Side-chain substitutions in a nanobody directed at caspase recruitment domain-containing protein 19

Target sequence: MTDLDDYHEQLQKDAHFLCSDQRMDTELVDRLVLQLNRIYPQILSDKEAHRFRNQSVPTKVRLAELLKHLNEKGEESCHEFYRGLHIHAEDIYYSLPSRVRQRGENT

Starting nanobody sequence: DVQLVESGGGLVQPGGSLRLSCAASESISSVLFLAWYRQGPGEQRELVAVIFKNGDKFYADSVKGRFTISRDNAKNMVYLLMSNLRPEDTAVYYCNRFSPNPWGQGTQVTVSS

The predicted pose of the binder on its target:
Amino acid sequence: MTDLDDYHEQLQKDAHFLCSDQRMDTELVDRLVLQLNRIYPQILSDKEAHRFRNQSVPTKVRLAELLKHLNEKGEESCHEFYRGLHIHAEDIYYSLPSRVRQRGENT
Amino acid sequence: DVQLVESGGGLVQPGGSLRLSCAASESISSVLFLAWYRQGPGEQRELVAVIFKNGDKFYADSVKGRFTISRDNAKNMVYLLMSNLRPEDTAVYYCNRFSPNPWGQGTQVTVSS
């Protein structure tokens, strides 16, 4: 992997968009958390997945804390988040500031 | 990295109040969120309160109604006003932001019965 922008840098660039986009709803965030918990090796432990799926916490807060947590865990964790987003929400994935710039599609 | 320095902790009786301060070395107005966390002896660090860029706030259930997070962008300060303190609020309190940032030394709050 020889990206000019590391995945954690991309996540920092994309975080405002992700936390503000209405398409990042409760169902999608839950699906992403579950994928990160169920892949091998686990990105999220069972305890962490339970934490980020706590329905008493607003989805925006859960997403923000999830993204911070993944940044702190490191590059592989950030990479797997993007992989999950690409699988589950391709339209959001290609709309991200980091992806639009890399594809060179703006003017 | 932004330096975030916590202060304002101390020893207080149950029912008392304290205001914690977090001084930032750079502008905080564009940061996605700033938050206060706390860590009791032998415990994991837990989220206490969040303030988002757009002004939205969140509080953990254990502190809701007793704590207030606020910020002063002109002074690059974030505050946590703690009221009606209880012994279980005893912890080291930290502030931090979304982007990866070193944790500061924190500020000790001790509520003694």
């Amino acid at each position: 992997m020889t990206d000019l922008d590391d995945y954690h840098e991309q996540l920092q660039k994309d975080a405002h968009f992700l936390c503000s986009d209405q398409r990042m709803d409760t169902e999608l965030v839950d699906r992403l958390v579950l994928q990160l918990n169920r892949i091998y090796p686990q990105i999220l432990s069972d305890k962490e997945a339970h934490r980020f799926r706590n329905q008493s916490v607003p989805t925006k807060v859960r997403l923000a804390e999830l993204l911070k947590h993944l940044n702190e865990k490191g590059e592989e964790s950030c990479h797997e988040f993007y992989r999950g987003l690409h699988i589950h929400a391709e339209d959001i994935y290609y709309s991200l500031p980091s992806r639009v710039r890399q594809r060179g599609e703006n003017t | 990295d932004v330096q975030l320095v916590e202060s304002g902790g101390g020893l207080v009786q149950p029912g008392g109040s304290l205001r914690l301060s977090c001084a930032a070395s750079e502008s905080i107005s564009s940061v996605l969120f700033l938050a206060w966390y706390r860590q009791g002896p032998g415990e994991q660090r837990e989220l206490v309160a969040v303030i988002f860029k757009n002004g939205d706030k969140f509080y953990a259930d254990s502190v809701k109604g007793r704590f207030t997070i606020s910020r002063d962008n002109a002074k690059n300060m974030v505050y946590l006003l703690m009221s009606n303190l209880r012994p279980e609020d005893t912890a080291v309190y930290y502030c931090n932001r979304f982007s990866p940032n070193p944790w500061g030394q924190g500020t000790q709050v001790t509520v003694s019965s």

The site on caspase recruitment domain-containing protein 19 is mostly helical. One stretch of the target contributes Leu11, Gln12, Ala15, His16, Cys19 and Ser20. Another runs from the loop residues Val57 and Pro58 into Lys60, Val61, Ala64, Glu65, Leu67, Lys68, Asn71 and Glu72. The starting nanobody meets this surface with all three complementarity-determining regions (CDRs), while its framework residues Tyr37 and Leu47 contact target Glu65. Numbering is sequential along each chain, without an antibody numbering scheme.

All structures here are modelled, and every effect on binding is a computed judgement of the interface, not a measurement. Each candidate is made from the baseline, the best design up to that point, and compared with it.

1. Lys57Ile changes a CDR2 residue that has no steady contact with the target. The substitution is predicted to be advantageous and enters the baseline. Ile57 makes no steady contact either, but elsewhere binder Tyr37 now rests against target Glu65, and binder Asn96 lies against target Lys68 and hydrogen-bonds to it. The benefit appears indirect, and the contacts do not show how it arises.

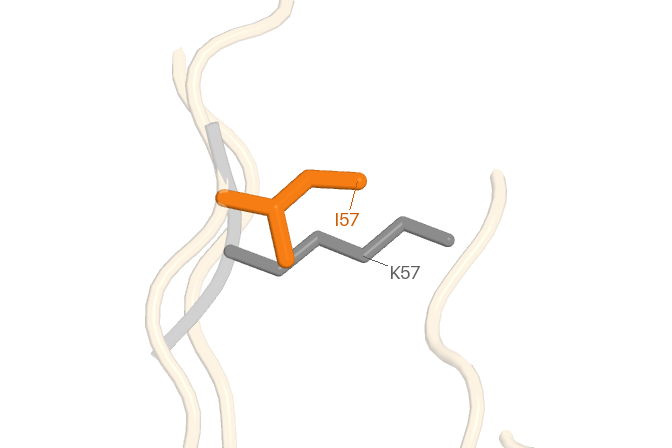
Lys57Ile, with the old side chain in gray and the new one in orange; target residues, blue in these close-ups, are too distant to be drawn here. Dashes in these pictures mark polar contacts in a single prediction; the description keeps to bonds found in a majority of the models.

2. Phe98Leu replaces a CDR3 ring that lies against target Gln12, Ala15, Leu67 and Lys68, spanning both stretches of the site. The prediction is that this is damaging, and the baseline stands. Leu98 reaches only target Ala15 and Ala64. Binder Trp103 gains contacts with target Lys68 and Glu72, but binder Leu32, Phe33 and Phe52 each lose a partner. A branched aliphatic group probably cannot reproduce the fit of the flat ring.

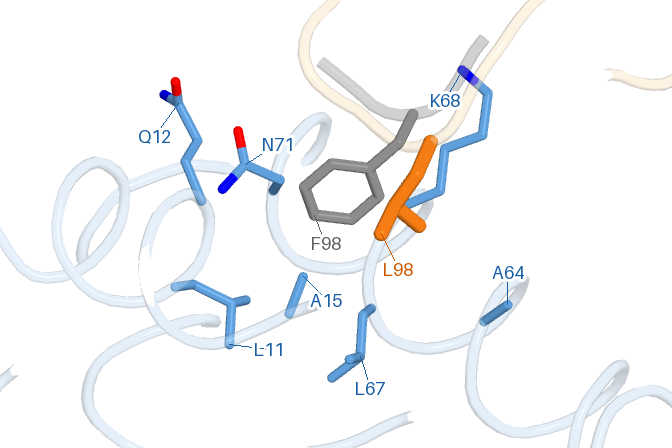
Phe98Leu, shown with target Gln12, Ala15, Ala64, Leu67, Lys68 and their neighbours.

3. Phe58Met alters the CDR2 residue that covers target Pro58 and Val61. It is predicted to be severely damaging and is dropped. The candidate cannot be placed on the target with confidence, so its contacts are unknown. Methionine is hydrophobic but flexible, and this patch may need the rigid face of a ring, a common partner for proline.

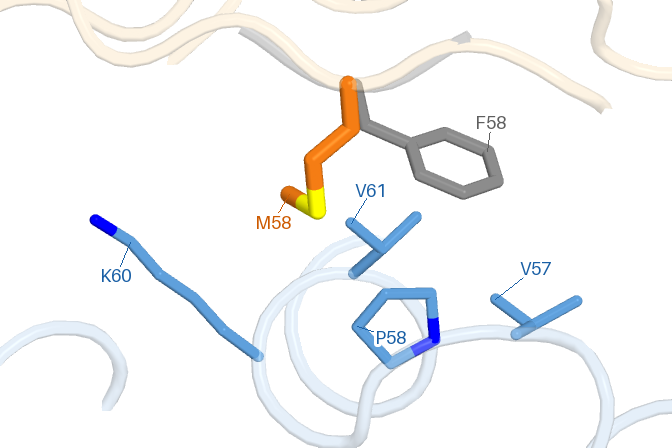
Phe58Met, with the variant laid onto the earlier design's pose beside target Val57, Pro58, Lys60 and Val61.

4. Phe52Leu acts on another CDR2 ring, which sits against target Lys60, Val61 and Ala64. Here the predicted damage is large, and Phe52 stays. Leu52 only grazes target Val61, and the nanobody shifts on the site. Binder Val50 picks up target Val61, but binder Leu32, Phe33 and Lys53 lose target Ala15, Lys68 and His16, respectively. The phenyl ring seems to help set the position of the whole binder.

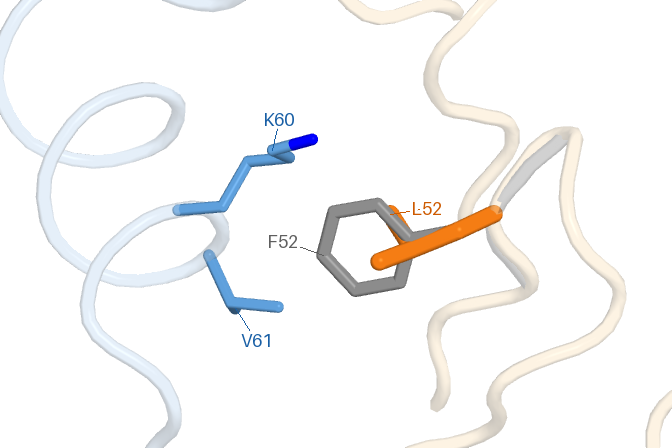
Phe52Leu near target Lys60 and Val61, with the old binder laid onto the new pose.

5. Asp56Leu/Arg97His/Phe98Trp/Ser99Thr combines changes in CDR2 and CDR3. In the baseline, Asp56 forms a salt bridge with target Lys60, Arg97 has a backbone hydrogen bond to target Lys68, Phe98 spans the two stretches, and Ser99 brushes target Asn71. The set is predicted to be very damaging and is not kept. His97 preserves the backbone bond, and Trp98 extends to target Leu11 and Asn71 while hydrogen-bonding to the backbone of target Ala64. However, Leu56 cannot form the salt bridge, Thr99 has no steady contact, and binder Leu32, Phe33 and Lys53 each lose a partner. Both the missing charge and the bulkier ring could contribute, but this candidate cannot separate them.

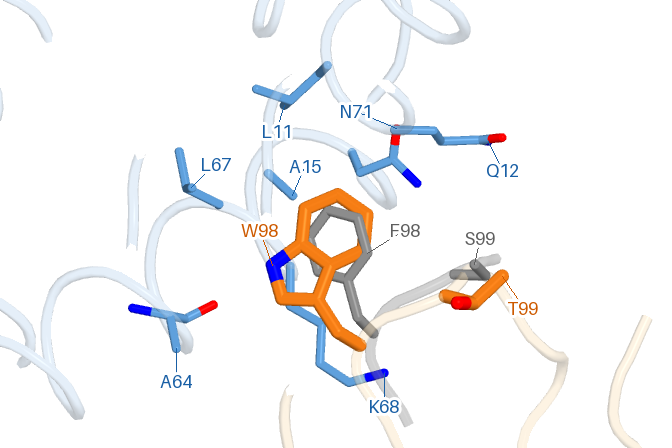
The Phe98Trp/Ser99Thr portion of the candidate, with target Leu11, Gln12, Ala15, Ala64, Leu67, Lys68 and Asn71.

6. Phe58Tyr adds a hydroxyl to the ring over target Pro58 and Val61. This candidate is predicted to be advantageous and becomes the baseline. Tyr58 covers the same residues, which supports the idea that the patch suits an aromatic face. No new hydrogen bond appears, so the contacts leave the edge over phenylalanine unexplained.

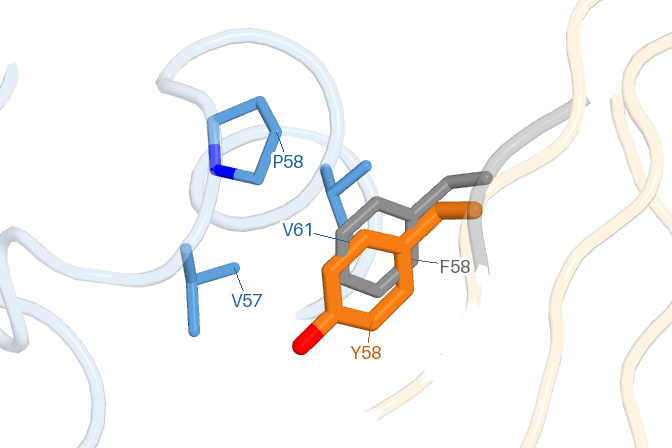
Phe58Tyr beside target Val57, Pro58 and Val61.

7. Phe98Trp, now on its own, enlarges the ring that meets target Gln12, Ala15, Leu67 and Lys68. The modelled effect is strongly damaging, leaving the baseline unchanged. Trp98 keeps those partners, adds target Leu11 and hydrogen-bonds to the backbone of target Ala64, while binder Asn96 no longer rests against target Lys68. The contacts do not account for so large a loss. The indole may sit awkwardly in this version of the binder, and a richer set of contacts need not mean a better interface.

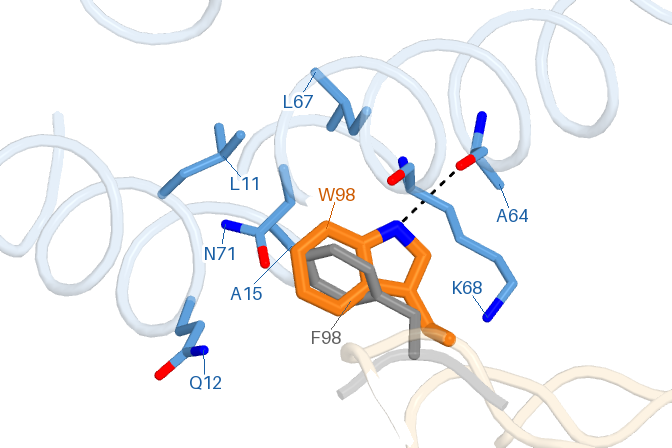
Phe98Trp among target Leu11, Gln12, Ala15, Ala64, Leu67, Lys68 and Asn71.

8. Leu34Met/Asn54Asp/Phe98Trp/Ser99Thr involves all three CDRs. Beforehand, Leu34 has no steady target contact, Asn54 just reaches target Lys60, Phe98 occupies its usual place, and Ser99 lightly touches target Gln12 and Asn71. Together the substitutions are predicted to be advantageous, and all four pass into the baseline. Asp54 forms a salt bridge with target Lys60, alongside that of binder Asp56. Trp98 keeps the partners of phenylalanine, hydrogen-bonds to the backbone of target Ala64 and gains a backbone hydrogen bond to target Lys68. Met34 has no steady contact, and Thr99 skims target Gln12 and Lys68. Binder Pro100 gains target Glu72, while binder Asn96 loosens against target Lys68. The added charge pairing is a plausible contributor, though no substitution can be credited individually. Since Phe98Trp alone is predicted to be damaging, its effect is either outweighed or altered by its companions.

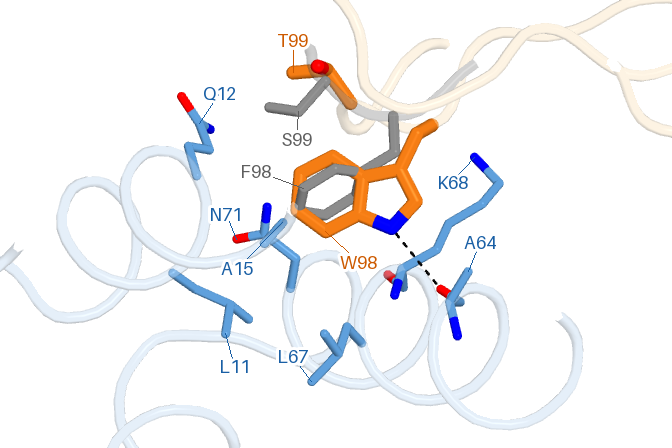
The Phe98Trp/Ser99Thr portion of the candidate, shown with target Gln12, Ala15, Ala64, Leu67, Lys68 and nearby residues.

9. Phe33Leu/Phe52Tyr/Lys53Leu/Asp54Arg changes CDR1 and CDR2. Phe33 lies against target Ala64 and Lys68, Phe52 against target Lys60, Val61 and Ala64, and Lys53 against target His16, while Asp54 pairs with target Lys60. Severe damage is predicted, and none of the changes is retained. No reliable binding arrangement emerges. Arg54 would put a positive charge beside target Lys60 and Leu33 removes a ring, either of which could be costly. The result says little about Phe52Tyr or Lys53Leu separately.

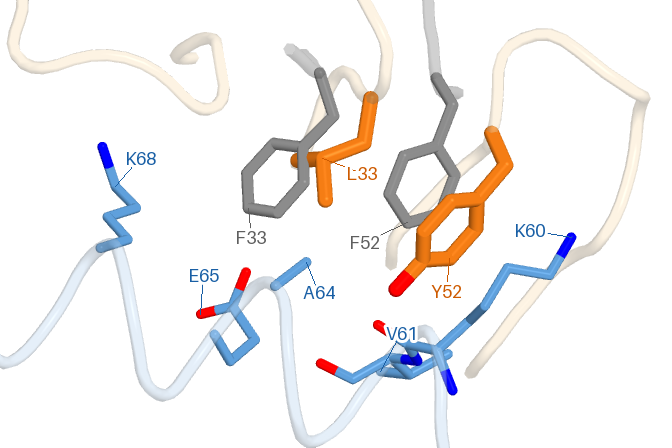
The Phe33Leu/Phe52Tyr portion of the candidate, with target Lys60, Val61, Ala64, Glu65 and Lys68.

10. Asn101Thr exchanges a CDR3 residue that lacks steady target contact. It is predicted to be tolerated, with no clear gain, so Asn101 remains. Thr101 also stays clear of the target, although binder Trp98 loses its backbone hydrogen bond to target Lys68. That bond by itself therefore seems to matter little.

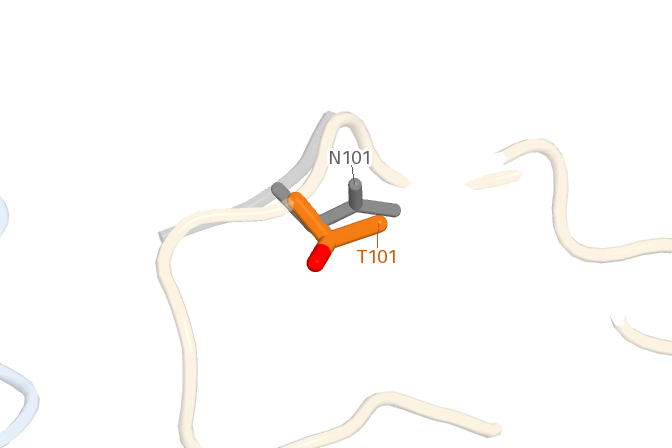
Asn101Thr, with no target residue near enough to be drawn.

11. Ser30Gly removes a small CDR1 side chain that makes glancing contact with target His16. Predicted binding is essentially unchanged, and the tolerated substitution is not adopted. Gly30 has no steady contact, suggesting that the serine is peripheral to recognition.

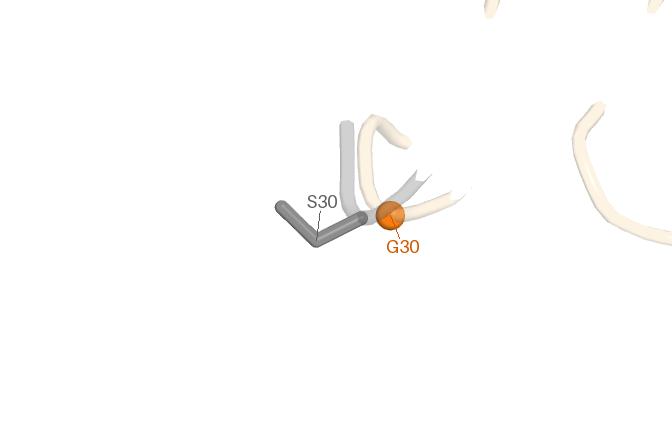
Ser30Gly, with no target residue within drawing range.

12. Phe33Gly removes the CDR1 ring that rests on target Ala64 and Lys68. The candidate is predicted to be highly damaging and is set aside. Gly33 makes no steady contact. Binder Trp98, Pro100 and Trp103 gain new partners, but binder Phe52 loses target Ala64, Trp98 loses target Gln12, and the salt bridge from binder Asp56 to target Lys60 breaks. The ring probably covers the alanine and the hydrocarbon part of the lysine while also bracing neighbouring contacts.

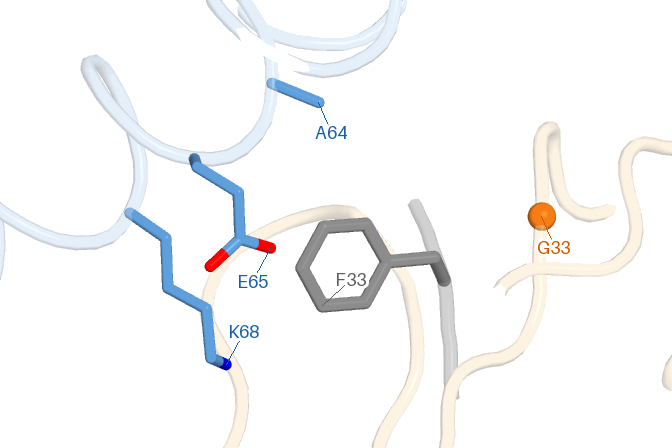
Phe33Gly opposite target Ala64, Glu65 and Lys68.

13. Asp54Gly/Asp56Val/Tyr58Phe/Asn96Ser replaces both aspartates paired with target Lys60, the tyrosine over target Pro58 and Val61, and a CDR3 asparagine that grazes target Lys68. The combination is predicted to be strongly damaging, so the baseline holds. Neither Gly54 nor Val56 has a steady contact. Phe58 adds target Val57, Ser96 hydrogen-bonds to target Lys68, and binder Trp98 gains contact with target Ala64 but loses its backbone bond to target Lys68. Losing both salt bridges is a likely cause, although reversing the favorable Phe58Tyr may add to the cost.

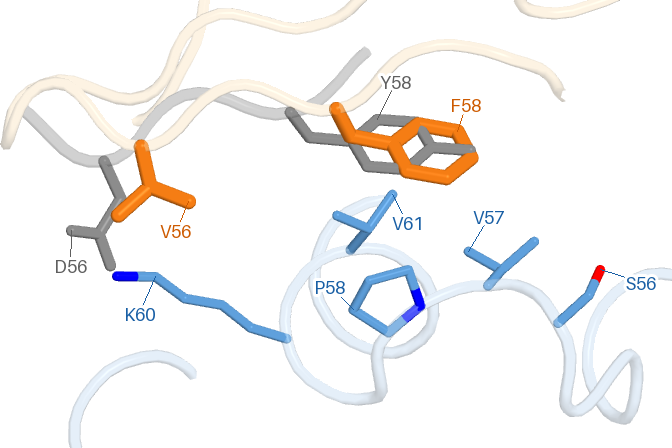
The Asp56Val/Tyr58Phe portion of the candidate, with target Ser56, Val57, Pro58, Lys60 and Val61.

14. Ser30Gly/Leu32Gln/Phe52Val/Pro100Asp again touches every CDR. Ser30 brushes target His16, Leu32 nestles against target His16, Cys19 and Ala64, Phe52 covers target Lys60, Val61 and Ala64, and Pro100 meets target Asn71 and Glu72. The computed outcome is severely damaging, and the set is discarded. The position of the nanobody becomes too uncertain to assign contacts. Ser30Gly is tolerated alone, so suspicion falls on the others: Val52 lacks the ring, as Leu52 does, Gln32 makes a hydrophobic contact polar, and Asp100 could repel target Glu72.

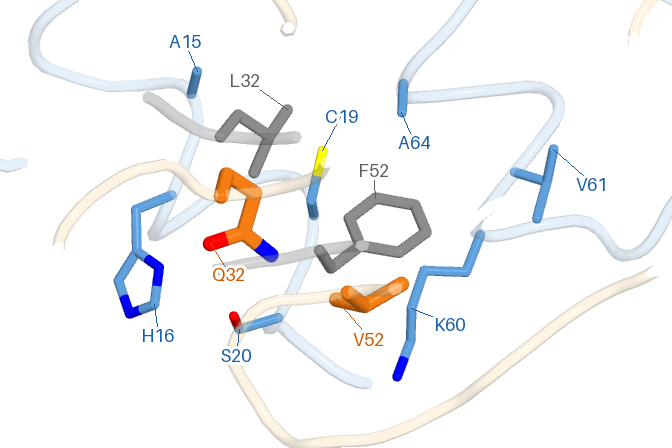
The Leu32Gln/Phe52Val portion of the candidate, with target Ala15, His16, Cys19, Ser20, Lys60, Val61 and Ala64.

15. Asp56Leu, taken singly, replaces one of the aspartates that pair with target Lys60. It is predicted to be damaging, and Asp56 is kept. Leu56 finds no steady partner, while binder Tyr58 gains target Val57 and binder Pro100 loses target Glu72. The carboxylate at position 56 appears to be useful even when Asp54 is present.

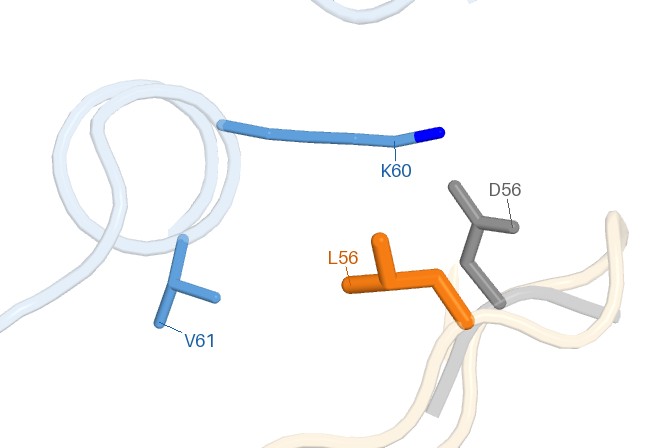
Asp56Leu near target Lys60 and Val61.

16. Leu32Asp/Asp54Ser/Asn96Leu/Pro100Ile alters the leucine against target His16, Cys19 and Ala64, an aspartate paired with target Lys60, the asparagine near target Lys68, and the proline against target Asn71 and Glu72. Prediction marks the group as very damaging, and it goes no further. The nanobody moves, with Ile100 lying against target Leu11, Gln12, Ala15 and Asn71, and Asp32 only skimming target Cys19, Ser20 and Lys60. Ser54 and Leu96 have no steady contacts. Binder Trp103 gains target Lys68, but binder Phe33 and Phe52 each lose a partner and binder Asp56 loses its salt bridge. A charge at hydrophobic position 32 and the loss of pairing with target Lys60 are plausible causes, though neither is isolated.

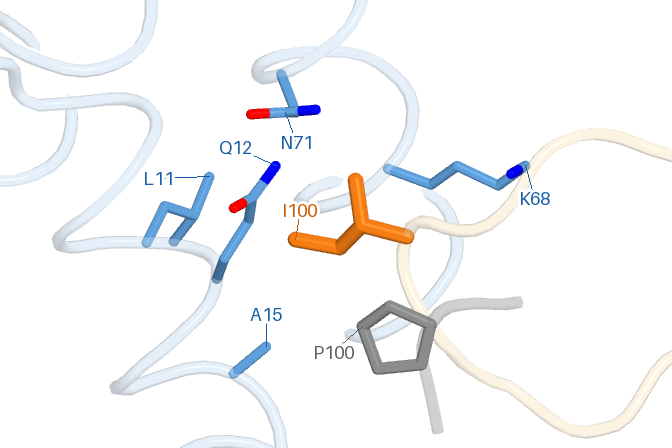
The Pro100Ile portion of the candidate near target Leu11, Gln12, Ala15, Lys68 and Asn71, with the old binder laid onto the new pose.

17. Phe33Pro puts a small aliphatic ring in place of the aromatic one against target Ala64 and Lys68. This is predicted to be highly damaging, and Phe33 stays. Pro33 has no steady contact. Binder Tyr37 gains target Lys68, but binder Leu32 loses target Cys19, and binder Trp98 loses both target Gln12 and its backbone bond to target Lys68. Flexible glycine and rigid proline fare similarly, which points to the missing phenyl group as the shared cause.

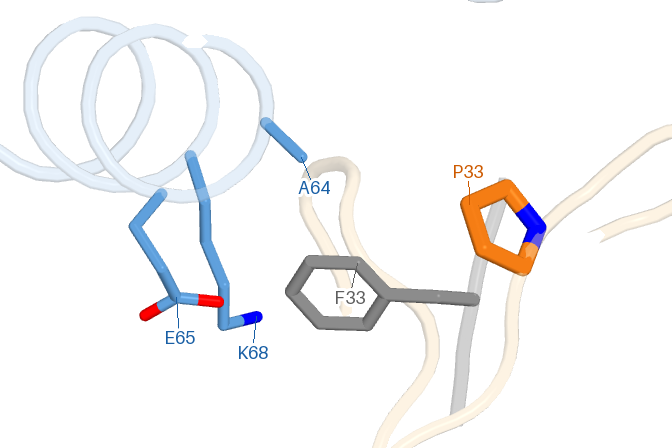
Phe33Pro opposite target Ala64, Glu65 and Lys68.

The best design overall is candidate 8, which carries Leu34Met/Asn54Asp/Lys57Ile/Phe58Tyr/Phe98Trp/Ser99Thr. Its interface is modelled with confidence, and its predicted binding is far better than that of the starting nanobody.

Final nanobody sequence: DVQLVESGGGLVQPGGSLRLSCAASESISSVLFMAWYRQGPGEQRELVAVIFKDGDIYYADSVKGRFTISRDNAKNMVYLLMSNLRPEDTAVYYCNRWTPNPWGQGTQVTVSS

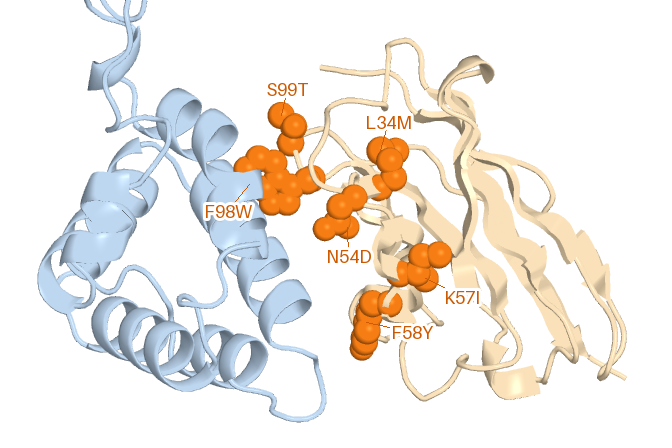
The whole final complex, with the target in pale blue, the binder in pale orange and the side chains that differ from the start as orange spheres.

Against this target, the predictions favor aromatic side chains over the surface running from target Pro58 to Lys68. Binder Phe33 covers target Ala64 and Lys68, and binder Phe52 covers target Lys60, Val61 and Ala64. Binder position 58 covers target Pro58 and Val61, with tyrosine preferred to phenylalanine. Binder position 98 links target Gln12 and Ala15 to Leu67 and Lys68 and also favors a ring, but tryptophan is predicted to be advantageous only as part of the set with Met34, Asp54 and Thr99.

The predictions also favor negative charge facing target Lys60, with direct evidence for binder Asp56 and evidence from combinations for Asp54. Binder Leu32 and Pro100 are reasonable to keep, although neither is varied alone. Isoleucine is preferred to lysine at binder position 57 despite making no steady contact, and positions 30 and 101 tolerate the small changes tried. The changes to avoid are replacing the interface rings with aliphatic residues or glycine, removing the acidic partners of target Lys60, and enlarging a side chain merely because it would touch more of the target.